A nanobody against a bacterial restriction endonuclease domain

We began with a nanobody that lay across a largely hydrophobic surface of a bacterial BsuBI/PstI restriction endonuclease domain-containing protein, touching it with all three CDR loops. Every structure here was computed, and the changes in binding came from a model judging predicted interfaces, not from measurement.

The target sequence was: MPDVIVYDPSRNWILLIEAVTSAGPIDGKRRKELKDLFKNDTAGLVFVTAFSDRKTMRRFLDQISWETEVWIADNPDHIIHFDGERFLGPYPDTQPT

The starting nanobody was: QVQLVESGGGLVQAGGSLRLSCAASGSTFFFIEMGWYRQAPGKERELVAAIAFGIMTEYADSVKGRFTISRDNAKNTVYLQMNSLKPEDTAVYYCNFATLVFRDGRLGVEPYWGKGTPVTVSS

The predicted pose of the binder on its target:
Amino acid sequence: MPDVIVYDPSRNWILLIEAVTSAGPIDGKRRKELKDLFKNDTAGLVFVTAFSDRKTMRRFLDQISWETEVWIADNPDHIIHFDGERFLGPYPDTQPT
Amino acid sequence: QVQLVESGGGLVQAGGSLRLSCAASGSTFFFIEMGWYRQAPGKERELVAAIAFGIMTEYADSVKGRFTISRDNAKNTVYLQMNSLKPEDTAVYYCNFATLVFRDGRLGVEPYWGKGTPVTVSS
Repeated sequence: MPDVIVYDPSRNWILLIEAVTSAGPIDGKRRKELKDLFKNDTAGLVFVTAFSDRKTMRRFLDQISWETEVWIADNPDHIIHFDGERFLGPYPDTQPT
Repeated sequence: QVQLVESGGGLVQAGGSLRLSCAASGSTFFFIEMGWYRQAPGKERELVAAIAFGIMTEYADSVKGRFTISRDNAKNTVYLQMNSLKPEDTAVYYCNFATLVFRDGRLGVEPYWGKGTPVTVSS
């Protein structure tokens, strides 16, 4: 089971959150295991690896699965997307004029 | 609502030991950090020791080798073992728990503080 399970009713999402201490992040194998565990749920699944800081994240960078999210407690207002295939576009303050 | 209760403070002679405890009450929470801060008269509150994500520890340089932080997950309790106490360790000791929260579609951090337990180390 994940360390934290959060349901977002506004978007019908289940956030599956695993905290990295000395064990690894959500890698490809773990992502598949979590997907299979929740396969009978109709909500969307969001896979989140939580690190205490970026230094810890850097140690595990090559293990983090694509199509997962990374949250860092020392910088909690932001999410790092391991998105995979396309740019999201400009941020609001650098949109075309 | 998380409520934090510190205990174990008091008066001790230099070279002595004390063990502080802080228990969290309420529903099950995911605590991203548990820790101890202290504030001496006329000084700012400073970190003493912290456990991030239940096992990653950090200590102030002034206490390394003398203080040990530990946790009992079943009781939502954090401990501070203070050995070889010095007069400069005299302060009010506060426990701090930080929880992961989900609010308005975003992850965040919410801190909670205890009321403090005074520690006096006499020479």

Residues are numbered sequentially along each chain, without an antibody numbering scheme. In CDR1, F30 rested on the target's D3, V4 and A19. In CDR2, F53 lay against the target's A19, A50, F51 and S52, while I55 met its T21 and M56 its T56. CDR3 covered more of the target's strands: L100, L107 and V109 gathered around target W71, F102 lay over target V6, D8 and L15, and the G105 backbone hydrogen-bonded to target R11. Each design was compared with the best so far, which I will call the parent. Edits always refer to the nanobody.

The first design combined F53W and L107F, and was predicted to impair binding. Both edits enlarged side chains already in the interface, with L107 sitting on the target's I17 and W71. No reliable pose emerged, so we could not see how the bigger rings were accommodated.

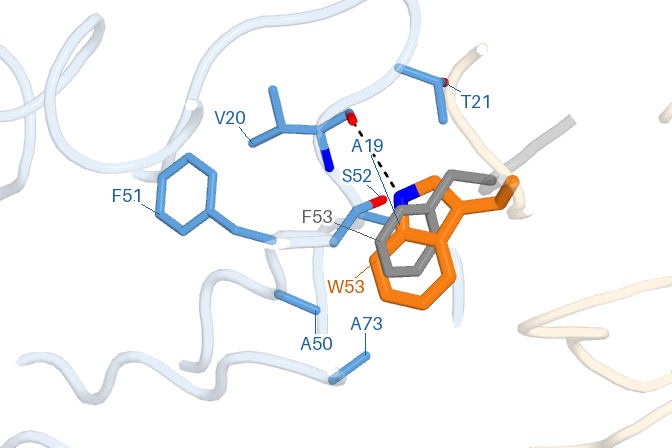
F53W near target A19, A50, F51 and S52, with the old side chain in gray, the new in orange and the target in blue. Dashes in these pictures mark polar contacts in a single prediction; a bond that most other predictions lack is treated as absent in the text.

With F53Y, L100I and L107T, the modelled interface deteriorated sharply. The pose was uncertain, but the edits added a hydroxyl beside the target's A19 and A50 and put two beta-branched residues, one polar, where leucines had covered its W71.

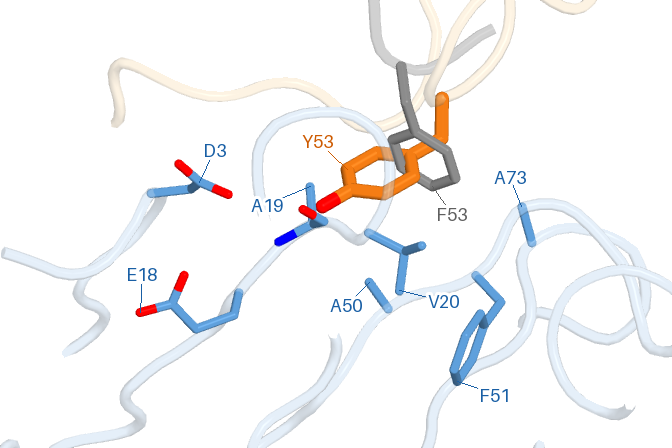
F53Y beside target A19, V20, A50 and F51.

Next came F30Y, F53Y and L107W, together expected to hurt badly. Each added bulk and a polar group at a mostly nonpolar contact. Buried polar groups need partners, which may have been missing, though the model could not place this nanobody with confidence.

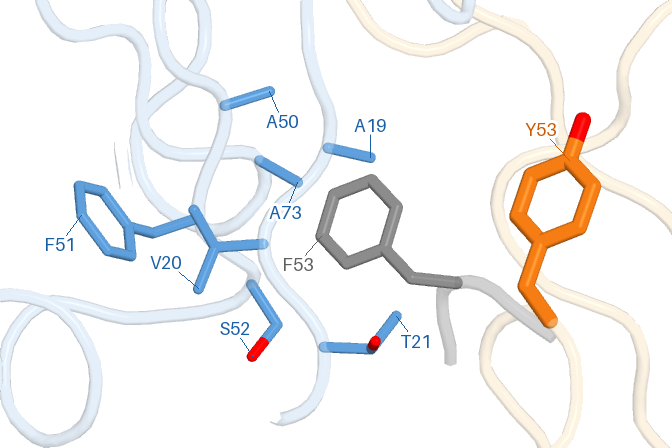
F53Y near target A19, A50 and F51, with the variant laid onto the earlier design's pose.

Pairing A52V with F53I was predicted to impair binding severely. In CDR2, A52 had only grazed the target's S52, while F53 had spread over a broad patch. Isoleucine perhaps could not replace that flat ring, but there was no dependable pose to check.

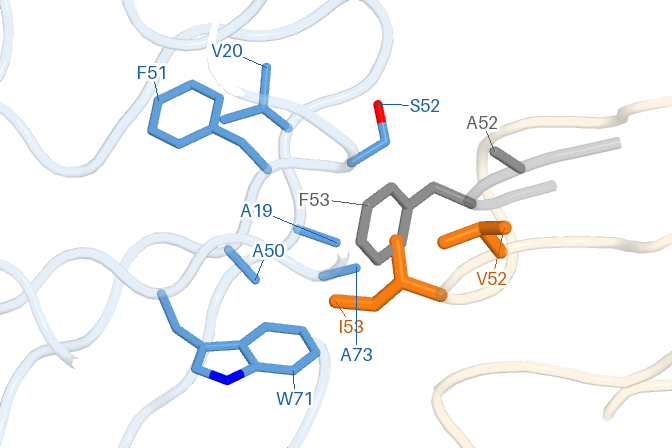
F53I and A52V near target A19, A50, F51 and S52.

The modelled interface also deteriorated greatly with I32L, F53V and L107W. I32, in CDR1, had only brushed the target's W71 and A73. Shrinking 53 while enlarging 107 may have spoiled the fit at both sites, although the pose remained unresolved.

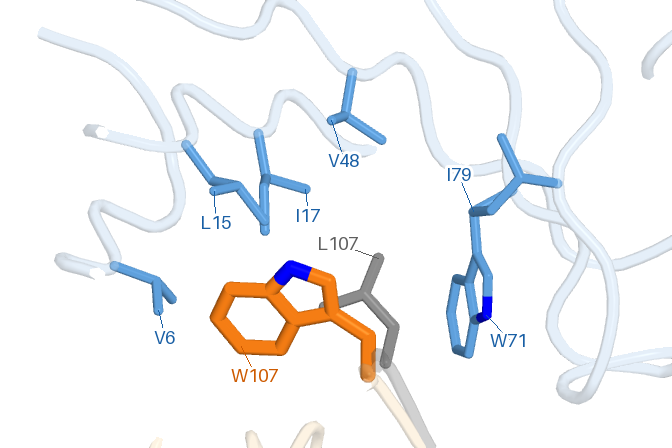
L107W among target L15, I17, V48 and W71, with the variant laid onto the earlier design's pose.

The combination of F53W, G54D and L107F was predicted to improve binding. W53 kept the old ring's contacts, reached target A73 and hydrogen-bonded to the backbone of target V20, something phenylalanine cannot do. Where glycine had made no lasting contact, D54 lay against target T21 and hydrogen-bonded to target S52. F107 extended beyond the target's I17 and W71 to its L15, V48 and I79.

Elsewhere, I32 settled onto target W71 and D104 formed a salt bridge with target R11, while the I55 and G105 contacts disappeared. Only G54D distinguished this design from the first, so the aspartate made the difference in this background, plausibly by anchoring CDR2. This became the parent.

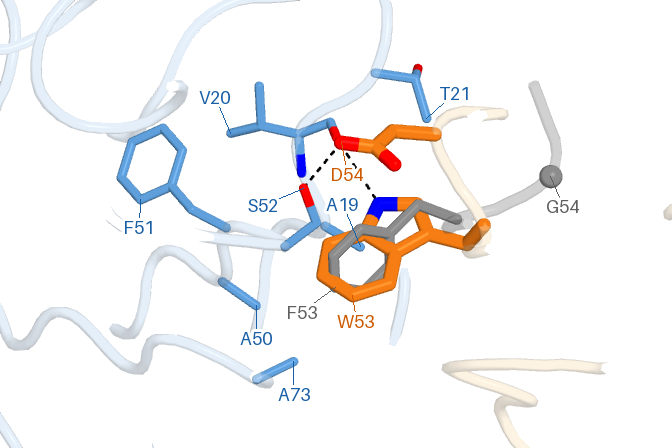
F53W and G54D beside target V20, T21, S52 and A73.

D54G with V109D was expected to hurt considerably. It removed the aspartate's hydrogen bond and put a charge where V109, in CDR3, had covered the target's W71 and P76. Either could explain the loss of a convincing pose.

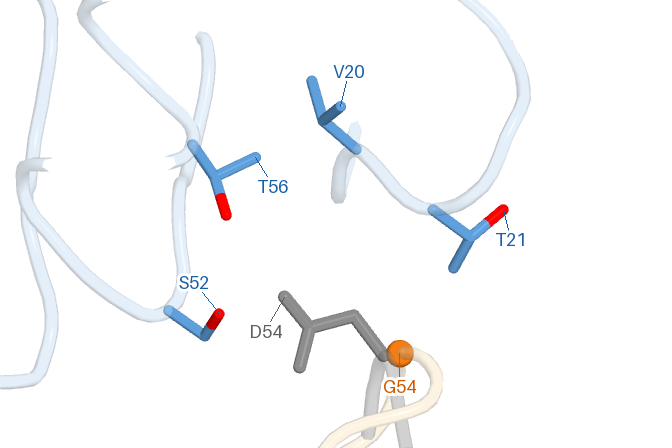
D54G near target V20, T21, S52 and T56.

With W53F and D54G, the modelled interface deteriorated markedly. No trustworthy pose was found, and the side chains that had hydrogen-bonded to target V20 and S52 were gone. F107, now the only difference from the start, was apparently not enough by itself.

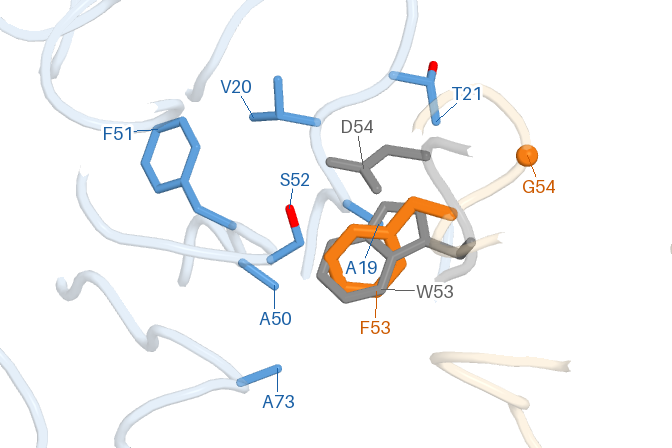
W53F and D54G near target V20, T21, F51 and S52.

F30A and F102I were together predicted to impair binding heavily. One ring had covered the target's V4 and A19, the other its V6, D8 and L15. Smaller side chains probably left those strands poorly covered, though the pose was too uncertain to show it.

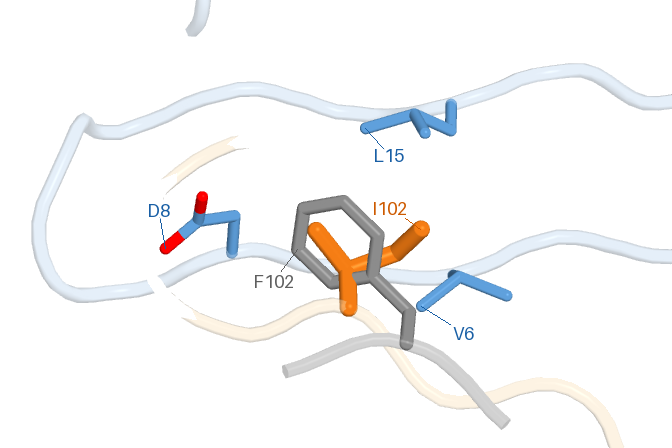
F102I near target V6, D8 and L15.

Then came F30I with D104E, which was expected to hurt a great deal. I30 kept the target's V4 and A19 and added its I17, and I32 reached target A73. However, E104 only skimmed target R11. The lost salt bridge may have contributed, but the contacts did not fully explain so large a drop.

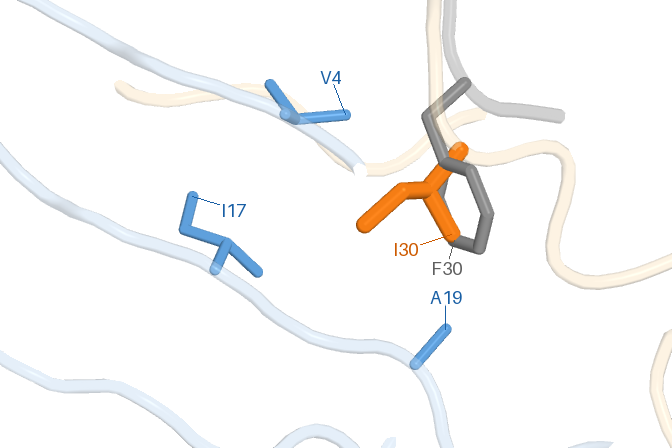
F30I against target V4, I17 and A19.

Under L100A and D104P, the modelled interface deteriorated steeply. Alanine offered little to target W71, and proline could not form the salt bridge with target R11 and may have distorted CDR3. Without a credible pose, these remained guesses.

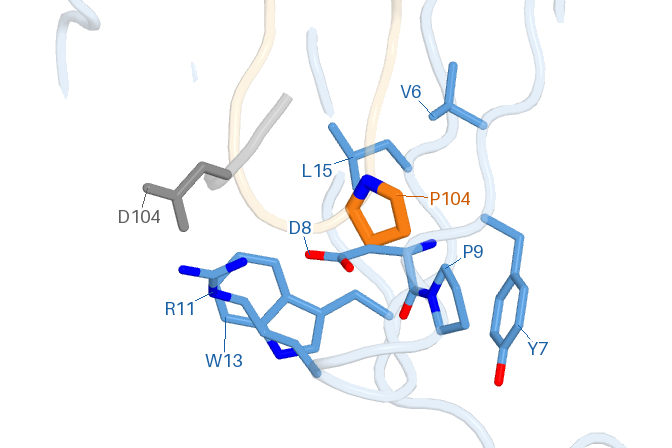
D104P near target D8, R11 and W13, with the variant laid onto the earlier design's pose.

M56T with F102Y was expected to help. Position 56 only brushed the target's S52, D53 and T56, before and after. Y102 kept the ring on target V6, D8 and L15, and its hydroxyl found a hydrogen-bond partner in D8. That bond was the likelier cause, although neither edit was tested alone. Both passed into the new parent.

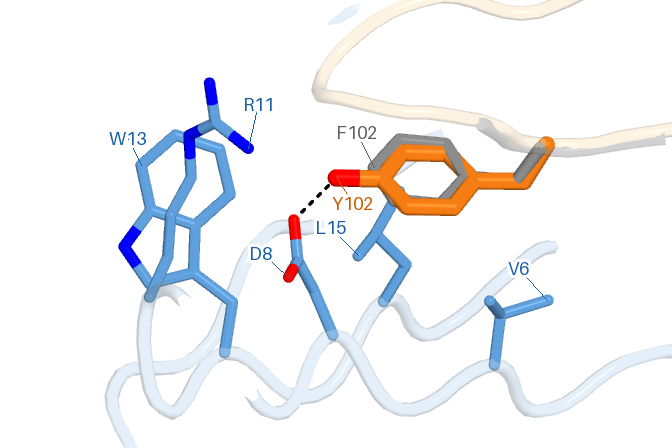
F102Y beside target V6, D8 and L15.

Introducing L100R and Y102R was predicted to impair binding drastically. Arginine might have paired with target D8, but no secure pose appeared. Long, charged side chains presumably made poor replacements for the nonpolar cover over the target's W71, V6 and L15.

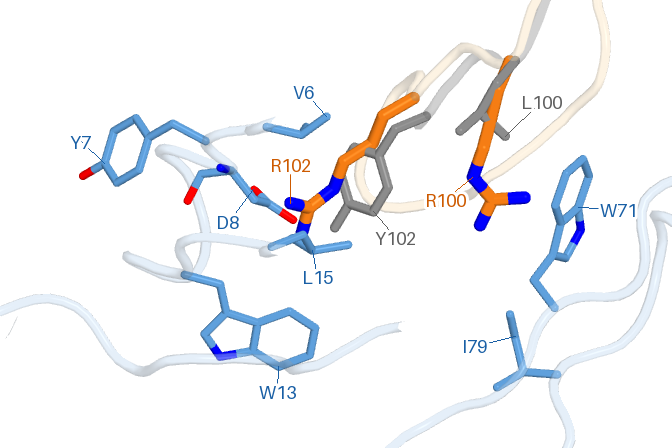
Y102R and L100R near target D8, L15 and W71, with the variant laid onto the earlier design's pose.

The modelled interface deteriorated with I32E and D104E. This time E104 kept the salt bridge to target R11 and added a backbone hydrogen bond, so glutamate did not necessarily break that pairing. E32 left target W71 for A73, and D54 lost target T21. Putting charge beside the tryptophan seemed the more likely cost.

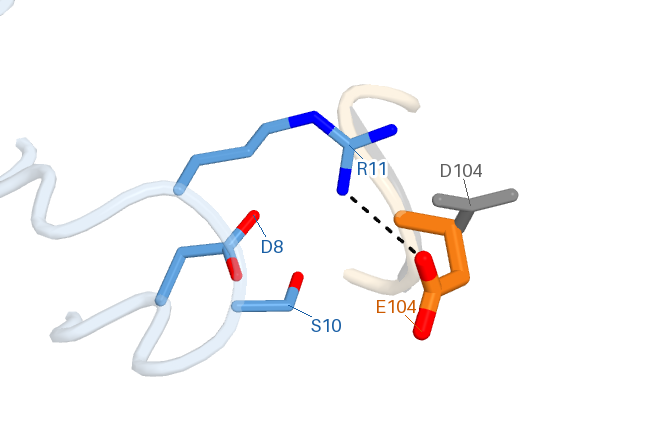
D104E near target D8, S10 and R11.

A52V, D54N and T56D were collectively expected to hurt. None of these CDR2 positions kept a persistent target contact, although L100 gained target I17. Asparagine is nearly aspartate's shape, yet the hydrogen bond to target S52 vanished. The charge at 54 may have mattered, or the other edits may have shifted the loop.

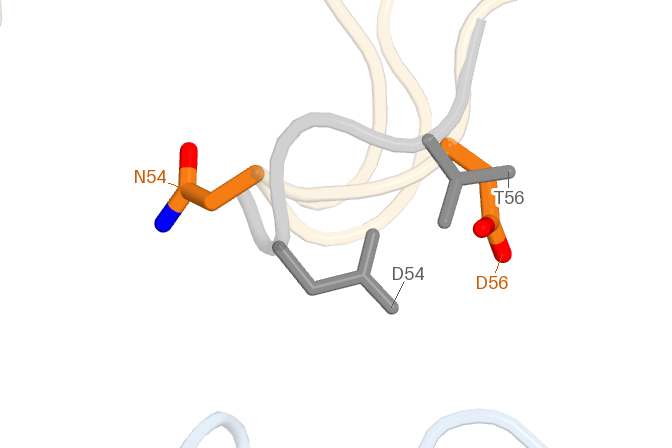
D54N and T56D, with the old binder laid onto the new pose and no target residue close enough to draw.

Reverting with W53F, T56M and F107L was predicted to impair binding. F53 lost target A73 and the bond to target V20, L107 retained only target W71, and M56 made no stable contact. D54 also lost target T21. L100 picked up target I17, but the larger rings appeared to fill these sites better.

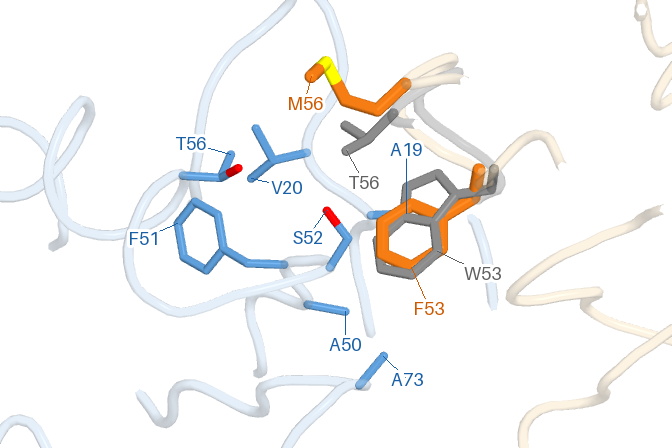
W53F and T56M near target V20, F51, S52 and T56.

With T56S, D104H and F107M, the modelled interface was essentially unchanged, and the parent stayed. S56 remained peripheral. H104 exchanged the salt bridge for a backbone hydrogen bond to target R11. M107 held the target's I17, W71 and I79 but not L15 or V48, and L100 gained target I17. Both 104 and 107 therefore seemed to allow some latitude.

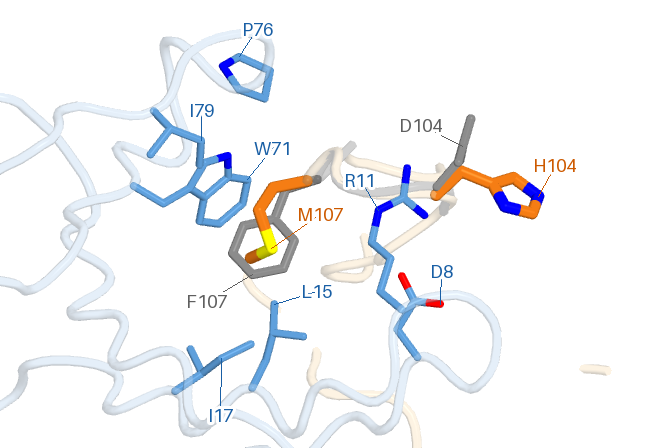
F107M and D104H near target R11, I17, W71 and I79.

F30M together with G105A was predicted to improve binding. M30 covered the target's V4 and A19 as phenylalanine had. Glycine had only grazed target D8 and R11, whereas A105 rested on target W13. Nearby in CDR1, F29 came onto target V4 and V6, although F107 lost target I79. The new nonpolar contacts plausibly explained the gain, and both edits were carried into the next parent.

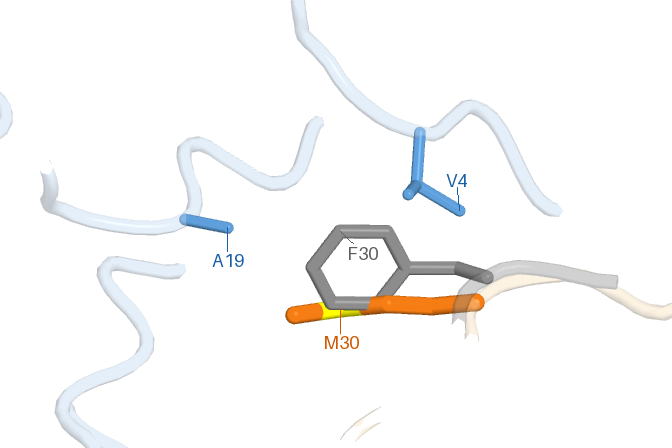
F30M against target V4 and A19.

F29M with I32Y was expected to hurt substantially. It removed the ring from the target's V4 and V6 and put a much larger residue against its W71. Lost packing and crowding were both possible, but no pose was firm enough to decide.

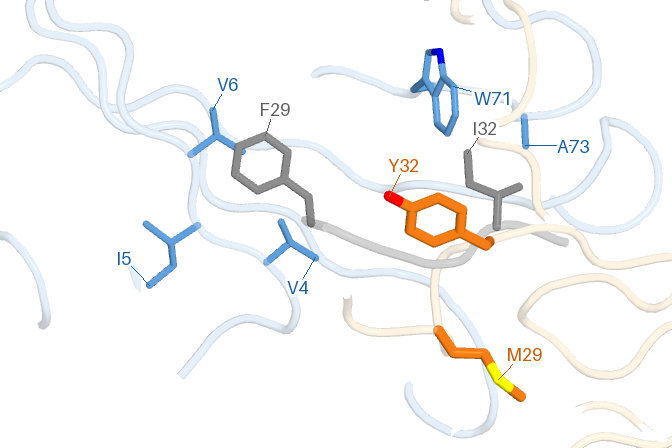
F29M and I32Y near target V4, V6 and W71, with the variant laid onto the earlier design's pose.

The best design overall thus carried F30M, F53W, G54D, M56T, F102Y, G105A and L107F. It was predicted to bind far better than the start, with moderate confidence in its modelled interface.

Its sequence was: QVQLVESGGGLVQAGGSLRLSCAASGSTFMFIEMGWYRQAPGKERELVAAIAWDITTEYADSVKGRFTISRDNAKNTVYLQMNSLKPEDTAVYYCNFATLVYRDARFGVEPYWGKGTPVTVSS

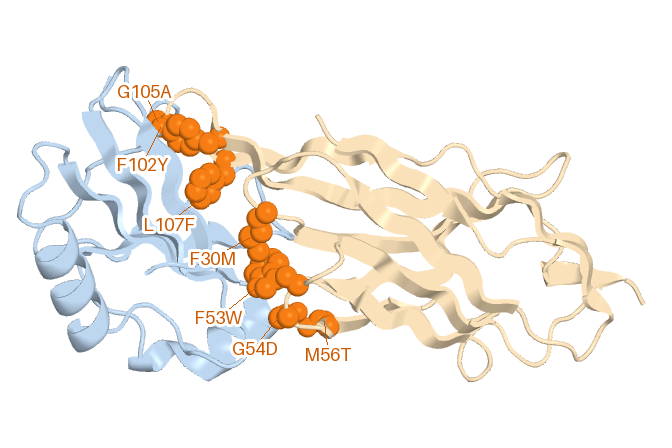
The final complex, with the target pale blue, the nanobody pale orange and side chains that differ from the start as orange spheres.

So what did this target want? The predictions favored broad nonpolar cover with a few well-placed polar partners. In CDR2, that meant tryptophan at 53, reaching the backbone of target V20, and aspartate at 54, bonding to target S52. In CDR3, it meant tyrosine at 102 for target D8, alanine at 105 against target W13, and phenylalanine or perhaps methionine at 107. Aspartate at 104 paired with target R11, though that salt bridge appeared replaceable. The nanobody's I32, L100 and V109 supplied aliphatic contacts around target W71, while its F29 and M30 covered target V4.

Since edits came in groups, the cautions are inferences. The predictions argued against charge around target W71, small or branched replacements at 53 and 102, tryptophan at 107, and giving up the aspartate at 54.